Designing a nanobody against an AIG2-like family protein from Varibaculum

The target, an AIG2-like family protein from Varibaculum (possibly one domain of it): MSTRYLPLFVYGTLKLGSRGFGSSLKAAVTEFAPAYLREASLYIGASYPMAIRSIGGTGIVGQILLVEQRLFEETLEELDEYEGYLGEGEPNNMYTRQIVRVEVFPDEDSTWEGPTQDVRAYAYMASADSFRENRGELVLSPSGDWENHEEEWEELSPSLEDTEDPNVDERFADDEDELDR

The starting nanobody: QVQLVESGGGLVQAGGSLRLSCAASRRTFIILSMAWFRQAPGKEREFVAKIKFGDSSTTYGDSVKGRFTISRDKGKNTVYLQMDSLKPEDTAVYYCAARYITESSGEFYYGYYWGQGTQVTVSS

Co-folded model of the target and the binder:
């Protein structure tokens, strides 16, 4: 079973320096660059992101990672496990590993006005089922950048409760069930 | 295609300094990193210094650490190697190398492209 050798596009906990970027991934990555995924939207929960493809979306800020070729298949297996990807077409996928086209920049210079390069990369995108199941606990990130997630979550998450006034309103009295346990 | 042009080589006295430059001649590609290697007669090519364009981090070979400095112009595909406290052992042909990313017909390209080299000679 041969996997096409491509860079990885990461936008959340797998970014360089983030909690999912462990020592084995650090040892396998040889190069990286900032990158941007167009036609996509970043949704954020309290501690995790979900990326979806969306026409007219803000786009998603991230990085490409180049993995040493000899370690590539092993690295993908570890990332599939981390992201809960069970295989193409599997109904219980949390994220799906997809090939996306991303725009690569030469550095993080905010004044960069020169050319960029579009390349194909693997990305872990939320499965349709996983996104639907979590939608009520997610807010759309206005920046499309996980680096802003703490500010954006703090600012935007109260609106989830304001716009969803379900019968679990009795949670006012019963939240102590979870606290008493 | 990427074309790399080295300059700044020459003859210098031991203890002296020299600055090498390398520029990529085409700007239609994204350079991920650039590096210097050197090769003295009868020896294998030796890593000297590398700079990653994504975060400007640098790496040096043990034999040059503390004496050589790699740098780049931000926003350009040009790197420099400042060589201080030169020794006769630094005599070599110095090669610029660039690793870049591009896609043609859905194929990702990965590897170093090499310049033609510039001679550095350190006399005692």
């Amino acid at each position: 079973m041969s996997t096409r050798y491509l860079p990885l596009f990461v936008y959340g906990t797998l970014k360089l320096g983030s909690r999912g970027f462990g020592s084995s991934l650090k040892a396998a990555v040889t190069e990286f660059a900032p990158a941007y995924l167009r036609e996509a939207s970043l949704y954020i929960g309290a501690s995790y992101p979900m990326a979806i493809r969306s026409i007219g979306g803000t786009g998603i800020v991230g990085q490409i990672l180049l993995v040493e070729q000899r370690l590539f298949e092993e690295t993908l297996e570890e990332l599939d496990e981390y992201e809960g990807y069970l295989g193409e077409g599997e109904p219980n996928n949390m994220y799906t590993r997809q090939i996306v086209r991303v725009e690569v920049f030469p550095d993080e210079d905010s004044t960069w006005e020169g050319p960029t390069q579009d390349v194909r990369a693997y990305a872990y995108m939320a499965s349709a089922d996983s996104f639907r199941e979590n939608r009520g606990e997610l807010v759309l990130s206005p920046s499309g950048d996980w680096e802003n997630h703490e500010e954006e979550w703090e600012e935007l998450s109260p609106s989830l409760e304001d716009t969803e006034d379900p019968n679990v309103d009795e949670r006012f009295a019963d939240d102590e069930d979870e606290l008493d346990r | 295609q990427v074309q790399l042009v080295e300059s700044g080589g020459g003859l210098v006295q031991a203890g002296g300094s020299l600055r090498l430059s390398c520029a990529a001649s085409r700007r239609t590609f994204i350079i991920l990193s650039m590096a210097w290697f050197r090769q003295a007669p009868g020896k294998e090519r030796e890593f000297v210094a590398k700079i990653k364009f994504g975060d400007s981090s640098t790496t040096y070979g043990d034999s040059v650490k503390g004496r050589f400095t790699i740098s780049r112009d931000k926003g350009k595909n040009t790197v420099y190697l400042q060589m201080d406290s030169l020794k006769p052992e630094d005599t070599a042909v110095y090669y610029c190398a660039a690793r870049y990313i591009t896609e043609s017909s859905g194929e990702f390209y990965y590897g170093y492209y090499w310049g033609q080299g510039t001679q550095v000679t350190v006399s005692s």

The site includes the target's strand residues T30 to P34, I64, L66, V104, F105 and Q117 to R120, and its loop residues Y5 to P7, P106 to D109, W112, P115 and T116. Numbering is sequential along each chain and follows no antibody scheme. All structures and outcomes here are computed, and none has been confirmed by experiment. Each design is compared with the baseline, the best design so far, which is initially the starting nanobody.

1. Binder L32, in CDR1, rests against target E31 and L66. How does L32I affect the predicted favourability of binding? It is essentially unaffected, and the baseline stays. Isoleucine keeps the contact with target E31 and trades L66 for A33, apparently an even exchange.

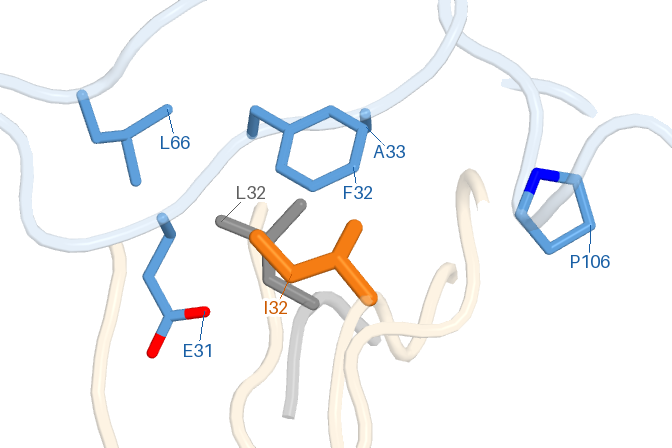
L32I near target E31, A33 and L66, with the old side chain gray, the new one orange and target residues blue. The close-ups each come from a single predicted structure, whose polar contacts are dashed; the description keeps to bonds found in a majority of the models.

2. Binder G54, in CDR2, grazes target F32 and E108, while R99, in CDR3, lies against target E31 and forms a salt bridge with it. How does G54V+R99W alter the predicted interaction? It is diminished, and neither change is kept. The model cannot place this binder reliably. Replacing a salt bridge with a bulky ring may be responsible, or valine may crowd its surroundings.

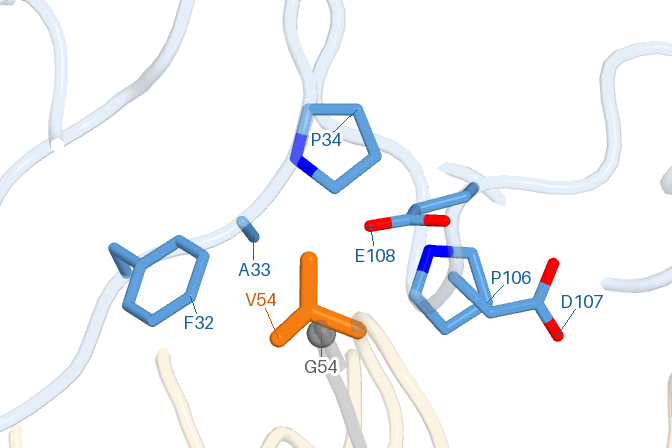
G54V near target F32, P106 and E108.

3. Binder F53, in CDR2, brushes target P106 and D107. Y110, in CDR3, hydrogen-bonds to target T30 and leans on L66. Is F53L+Y110F a predicted downgrade from the baseline? Yes, a downgrade, and it is dropped. No dependable pose emerges. Phenylalanine lacks the hydroxyl for the bond to target T30, but losing the ring at binder position 53 could also matter.

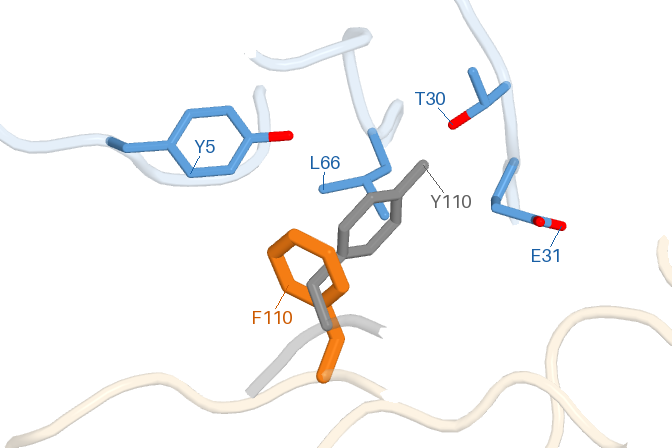
Y110F near target Y5, T30 and L66.

4. Binder G54 has only faint contact with target F32 and E108. Does G54A alone compromise predicted binding? No, it improves it, and this becomes the baseline. Alanine settles against target F32 and forms a backbone-to-backbone hydrogen bond with E108. Its methyl group probably fills a small space while making the loop less flexible.

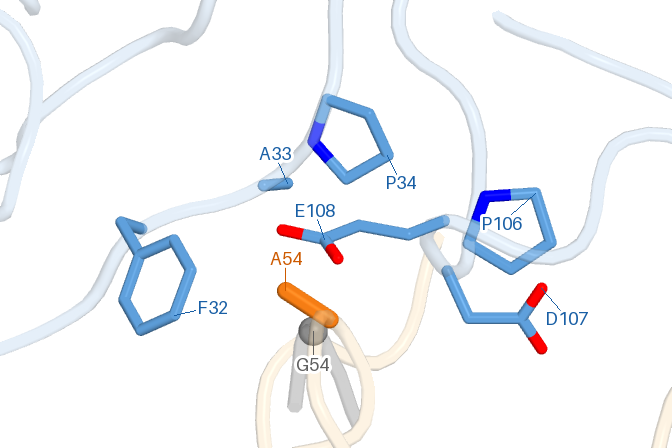
G54A near target F32, P34 and E108.

5. Binder I30, in CDR1, sits against target P106, T116 and Q117, while E107, in CDR3, just reaches target R120. Is I30S+E107I a help, a hindrance or neither for predicted binding? A large hindrance, so it is discarded. The pose is uncertain. Serine plausibly gives up the nonpolar packing of isoleucine, although the accompanying loss of an acid may contribute.

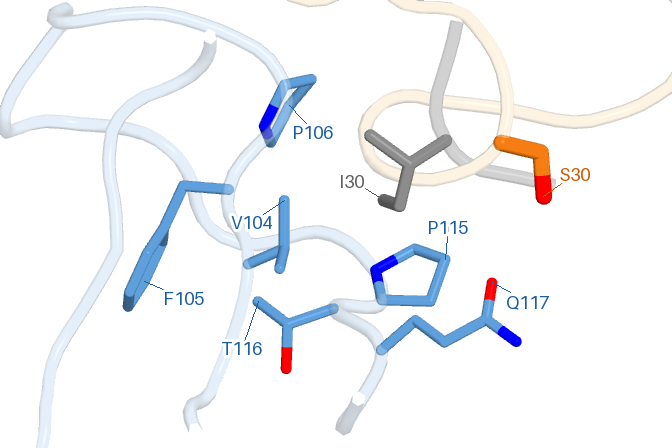
I30S, laid onto the earlier design's pose, near target P106, T116 and Q117.

6. Binder I30 meets target P106, T116 and Q117, and binder L32 meets target E31 and L66. Where is I30L+L32V predicted to land relative to the baseline? On par, so the baseline stands. Leucine covers target V104, F105, P106 and Q117, while valine keeps only E31. The backbone bond from binder A54 moves from target E108 to P106, and binder F53 and F108 pick up target P106 and Y5, respectively. These similar hydrophobic residues seem to redistribute contacts without a net gain.

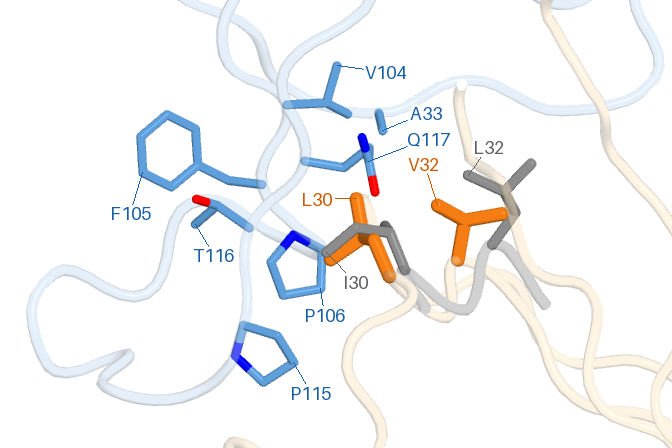
I30L+L32V near target A33, V104, P106 and Q117.

7. Binder R99 forms a salt bridge with target E31, and binder Y110 contacts target Y5 and L66 while hydrogen-bonding to T30. How does R99S+Y110H affect the predicted favourability of binding? It goes up, and both changes join G54A in the baseline. Serine hydrogen-bonds to target E31, histidine retains only L66, and binder A54 loses its bond to target E108. These contacts do not readily explain the gain, and neither change can be credited separately.

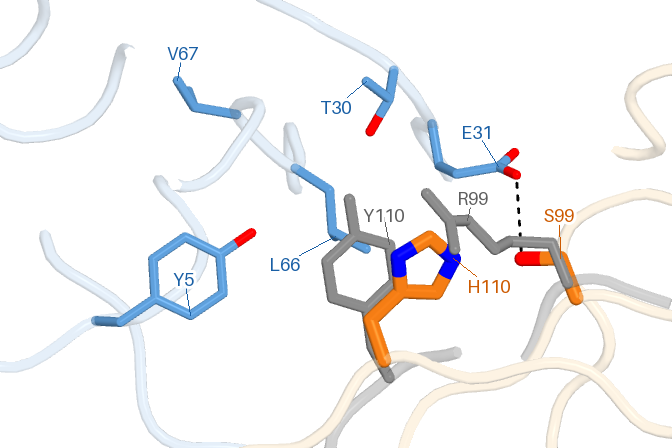
R99S+Y110H near target T30, E31 and L66.

8. Binder S33, in CDR1, hydrogen-bonds to target E31, and the backbone of G106, in CDR3, bonds to target R4. What does S33Y+G106E do to the modelled interaction? It greatly diminishes it, and the pair is rejected. With no reliable pose, the cause is tentative: tyrosine may be too large for the serine's place, or the loop may need glycine's flexibility.

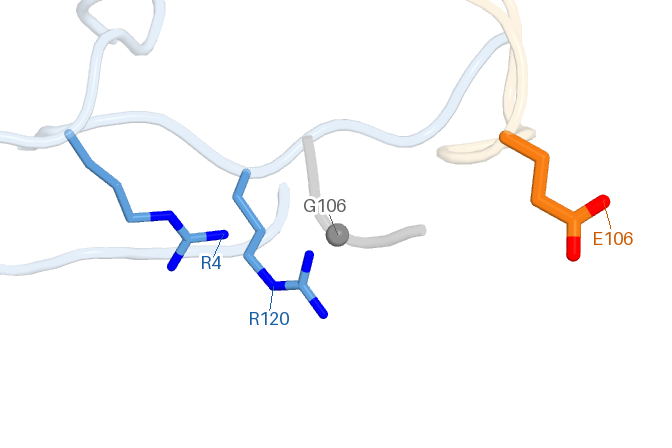
G106E, laid onto the earlier design's pose, near target R4 and R120.

9. In the binder's CDR3, I101 presses against target L66 and V104, and Y112 skims target E31. Should I101V+Y112N be considered a downgrade in predicted binding? Yes, and the baseline is unchanged. Valine holds target L66 but loses V104, and asparagine makes no lasting contact. A shorter reach across the hydrophobic patch may be the cost, though removal of the tyrosine could share the blame.

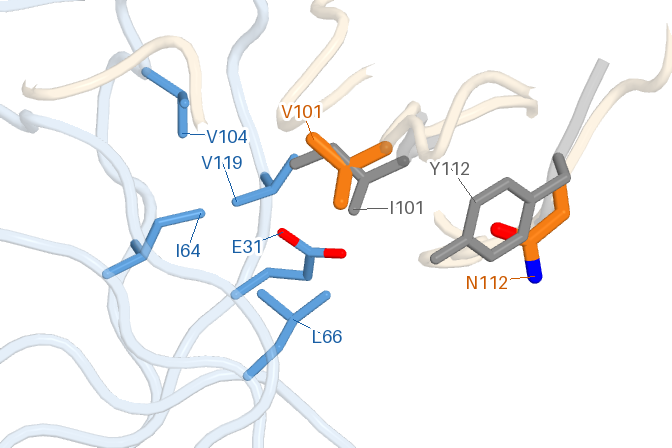
I101V+Y112N near target E31, L66 and V104.

10. Binder I30 lies on target P106, T116 and Q117, and binder G106 bonds through its backbone to target R4. Does I30R+G106S compromise predicted binding? Yes, severely, and it is set aside. Arginine retains only target P106, and serine merely brushes R4 and R120. Binder L32 also leaves target L66, although binder I101 gains a backbone bond to target Q117 and binder H110 meets target E31. Poorer packing at position 30 and a disturbed CDR3 backbone are both plausible causes.

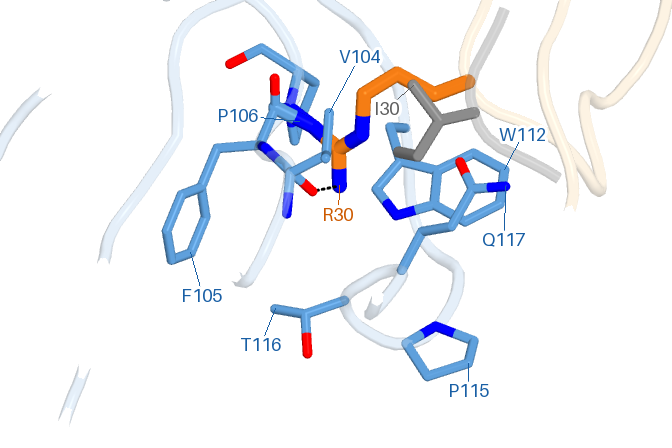
I30R near target P106, T116 and Q117.

11. Binder F53 lightly contacts target P106 and D107. E103, in CDR3, engages target R120 through a salt bridge and a hydrogen bond to its backbone. What is the verdict on F53D+E103W for predicted binding: help, hindrance or neither? A major hindrance, and it is not kept. No trustworthy pose results. Tryptophan cannot form the salt bridge, and the new aspartate may be repelled by target D107.

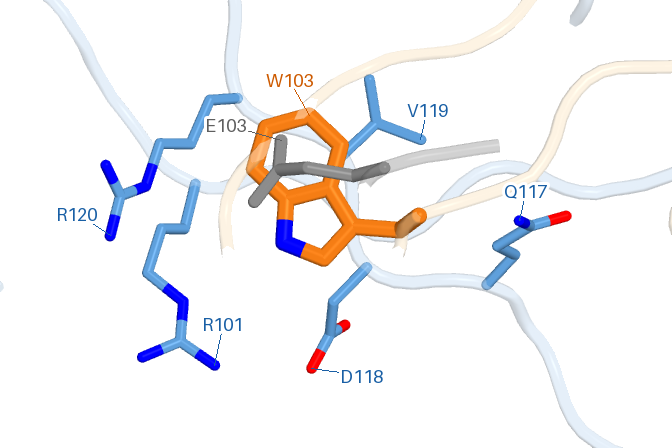
E103W near target Q117, V119 and R120.

12. Binder S33 offers a hydrogen bond to target E31. Where does S33E land in the predictions, relative to the baseline? Far below it, so serine stays. The new glutamate lies against target E31, bringing two negative charges together. Binder K50 loses its salt bridge to that residue, and binder K52 loses target F32. Repulsion and crowding probably outweigh the gains, which include hydrogen bonds from binder H110 and Y112 to target E31.

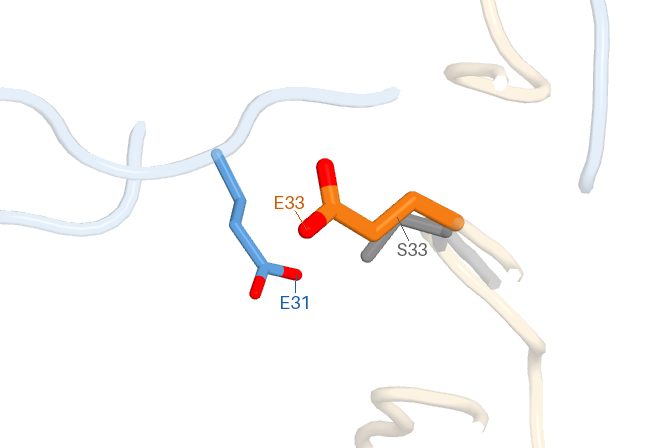
S33E beside target E31.

13. In CDR1, binder R27 rests on target W112, and binder I30 on target P106, T116 and Q117. How does R27K+I30E affect the computed favourability of binding? It falls sharply, and the baseline holds. Lysine preserves the contact with target W112, but glutamate scarcely reaches Q117. Binder F29 gains target P115, while binder I101 loses target V104. Lost hydrophobic packing at position 30 is the likelier cause, consistent with the serine, arginine and leucine designs, though none isolates it.

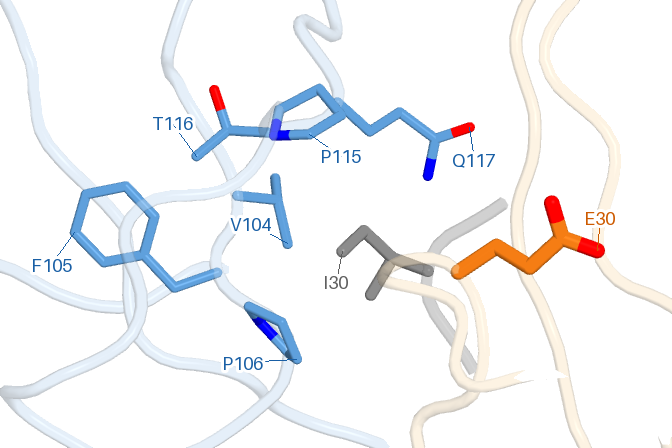
I30E near target P106, T116 and Q117.

14. Binder K52, in CDR2, lies against target F32, and binder E103 holds target R120 by both side chain and backbone. How does K52F+E103D alter the predicted interaction? It is enhanced, and both changes enter the baseline. Phenylalanine keeps target F32, while aspartate preserves both links to R120 and adds V119. Binder A54 regains its bond to target E108, the binder's G106 backbone bonds to target R120, and binder F108 reaches target L6, although binder L32 loses target L66. Aromatic packing, a closer fit from the shorter acid, or both may account for the improvement.

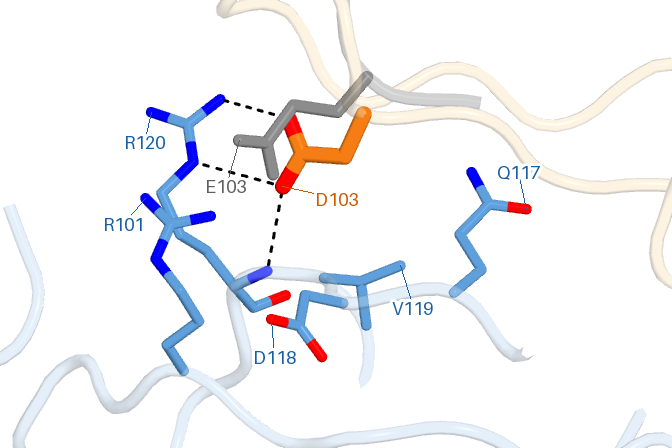
E103D near target V119 and R120.

15. Binder S33 hydrogen-bonds to target E31, and F108, in CDR3, spans target Y5, L6, P7 and L66. Is S33T+F108L a predicted downgrade? Yes, a large one, and it is dropped. Threonine hardly contacts target E31, and leucine keeps Y5 to P7 but misses L66. Binder G106 loses its bond to target R120, while binder H110 gains one to target E31. Both changes are chemically mild, which suggests that exact shape matters at one or both positions.

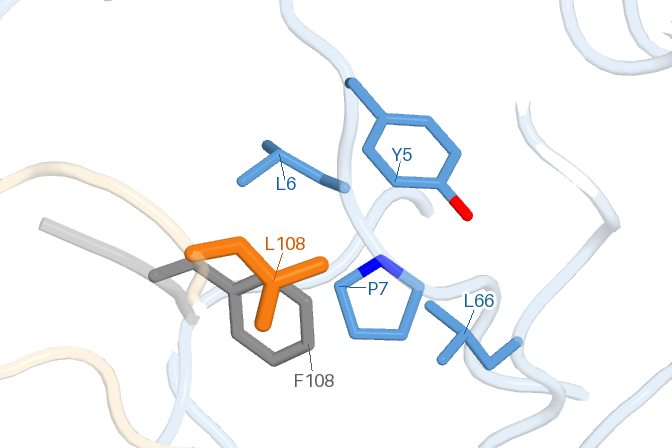
F108L near target Y5, L6, P7 and L66.

16. Binder I31, in CDR1, grazes target P106, while binder D103 touches target V119 and bonds to R120. Does I31Q+D103L compromise predicted binding? Yes, heavily, so neither change is retained. Glutamine remains just as peripheral, but leucine gives up the aspartate's contacts and only skims target Q117 and D118. Binder F108 loses target L6. A new salt bridge from binder K74 to target D107 apparently cannot make up for the missing acid.

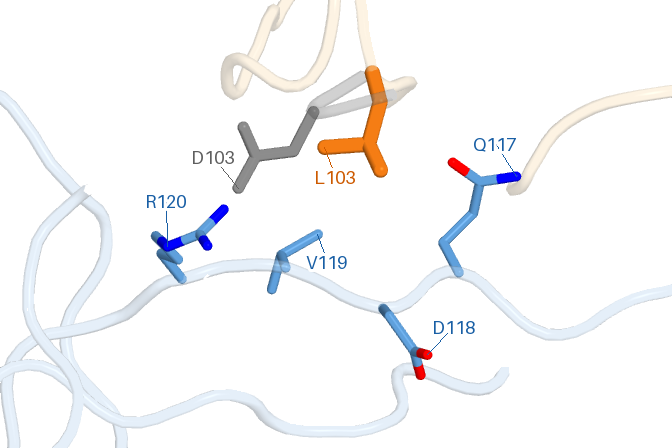
D103L near target Q117, D118 and R120.

17. Binder D103 sits against target V119, pairs with the charge of R120 and hydrogen-bonds to its backbone. Is D103F alone expected to help binding, hinder it or do neither? It is a large predicted hindrance, and aspartate stays. The ring rests on target Q117 and V119 without either link to R120. Binder G106 also loses target R120, and binder F108 loses target L6. This single change suggests that nonpolar packing cannot replace the acid here.

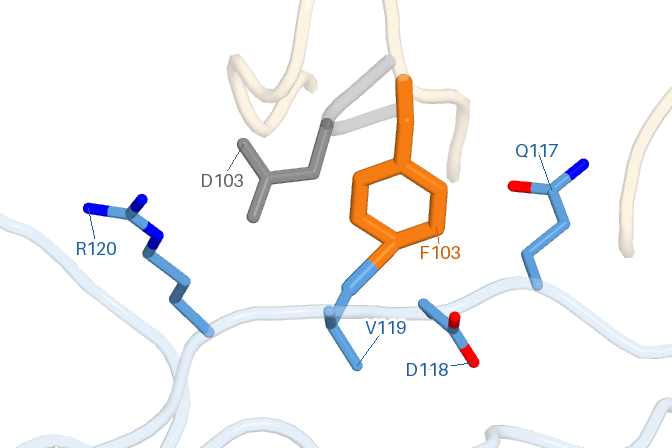
D103F near target Q117, V119 and R120.

The best design overall is design 14, which carries K52F+G54A+R99S+E103D+Y110H. It is predicted to bind far better than the starting nanobody, and its interface is modelled with confidence.

Its sequence: QVQLVESGGGLVQAGGSLRLSCAASRRTFIILSMAWFRQAPGKEREFVAKIFFADSSTTYGDSVKGRFTISRDKGKNTVYLQMDSLKPEDTAVYYCAASYITDSSGEFYHGYYWGQGTQVTVSS

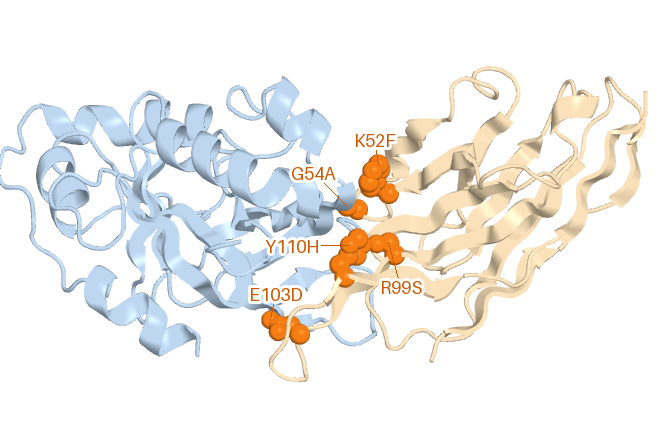
The whole final complex, with the target pale blue, the binder pale orange and the side chains that differ from the start as orange spheres.

The predictions favor a binder that complements two charged target residues. Target R120 calls for an acid at binder position 103, aspartate in the best design, supported by the backbone of binder G106. Target E31 is served by a salt bridge from binder K50 and by small hydrogen-bond donors, S33 and S99. The binder's framework R72 adds a salt bridge to target D107, though neither it nor K50 is varied here.

Around these polar contacts, the favored binder has isoleucine or leucine at position 30 against target P106 and Q117, I101 across target L66 and V104, and the ring of F108 over target Y5 to P7 and L66. Binder F52 and the small A54 cover target F32, and binder H110 rests on target L66. Of the retained changes, only G54A shows its benefit alone. Binder position 32 appears to tolerate leucine, isoleucine or valine.

The predictions argue most directly against an acid at binder position 33 and a hydrophobic replacement at 103. Paired changes also suggest avoiding polar or charged residues at 30, larger side chains at 33 or 106, and smaller ones at 101 or 108.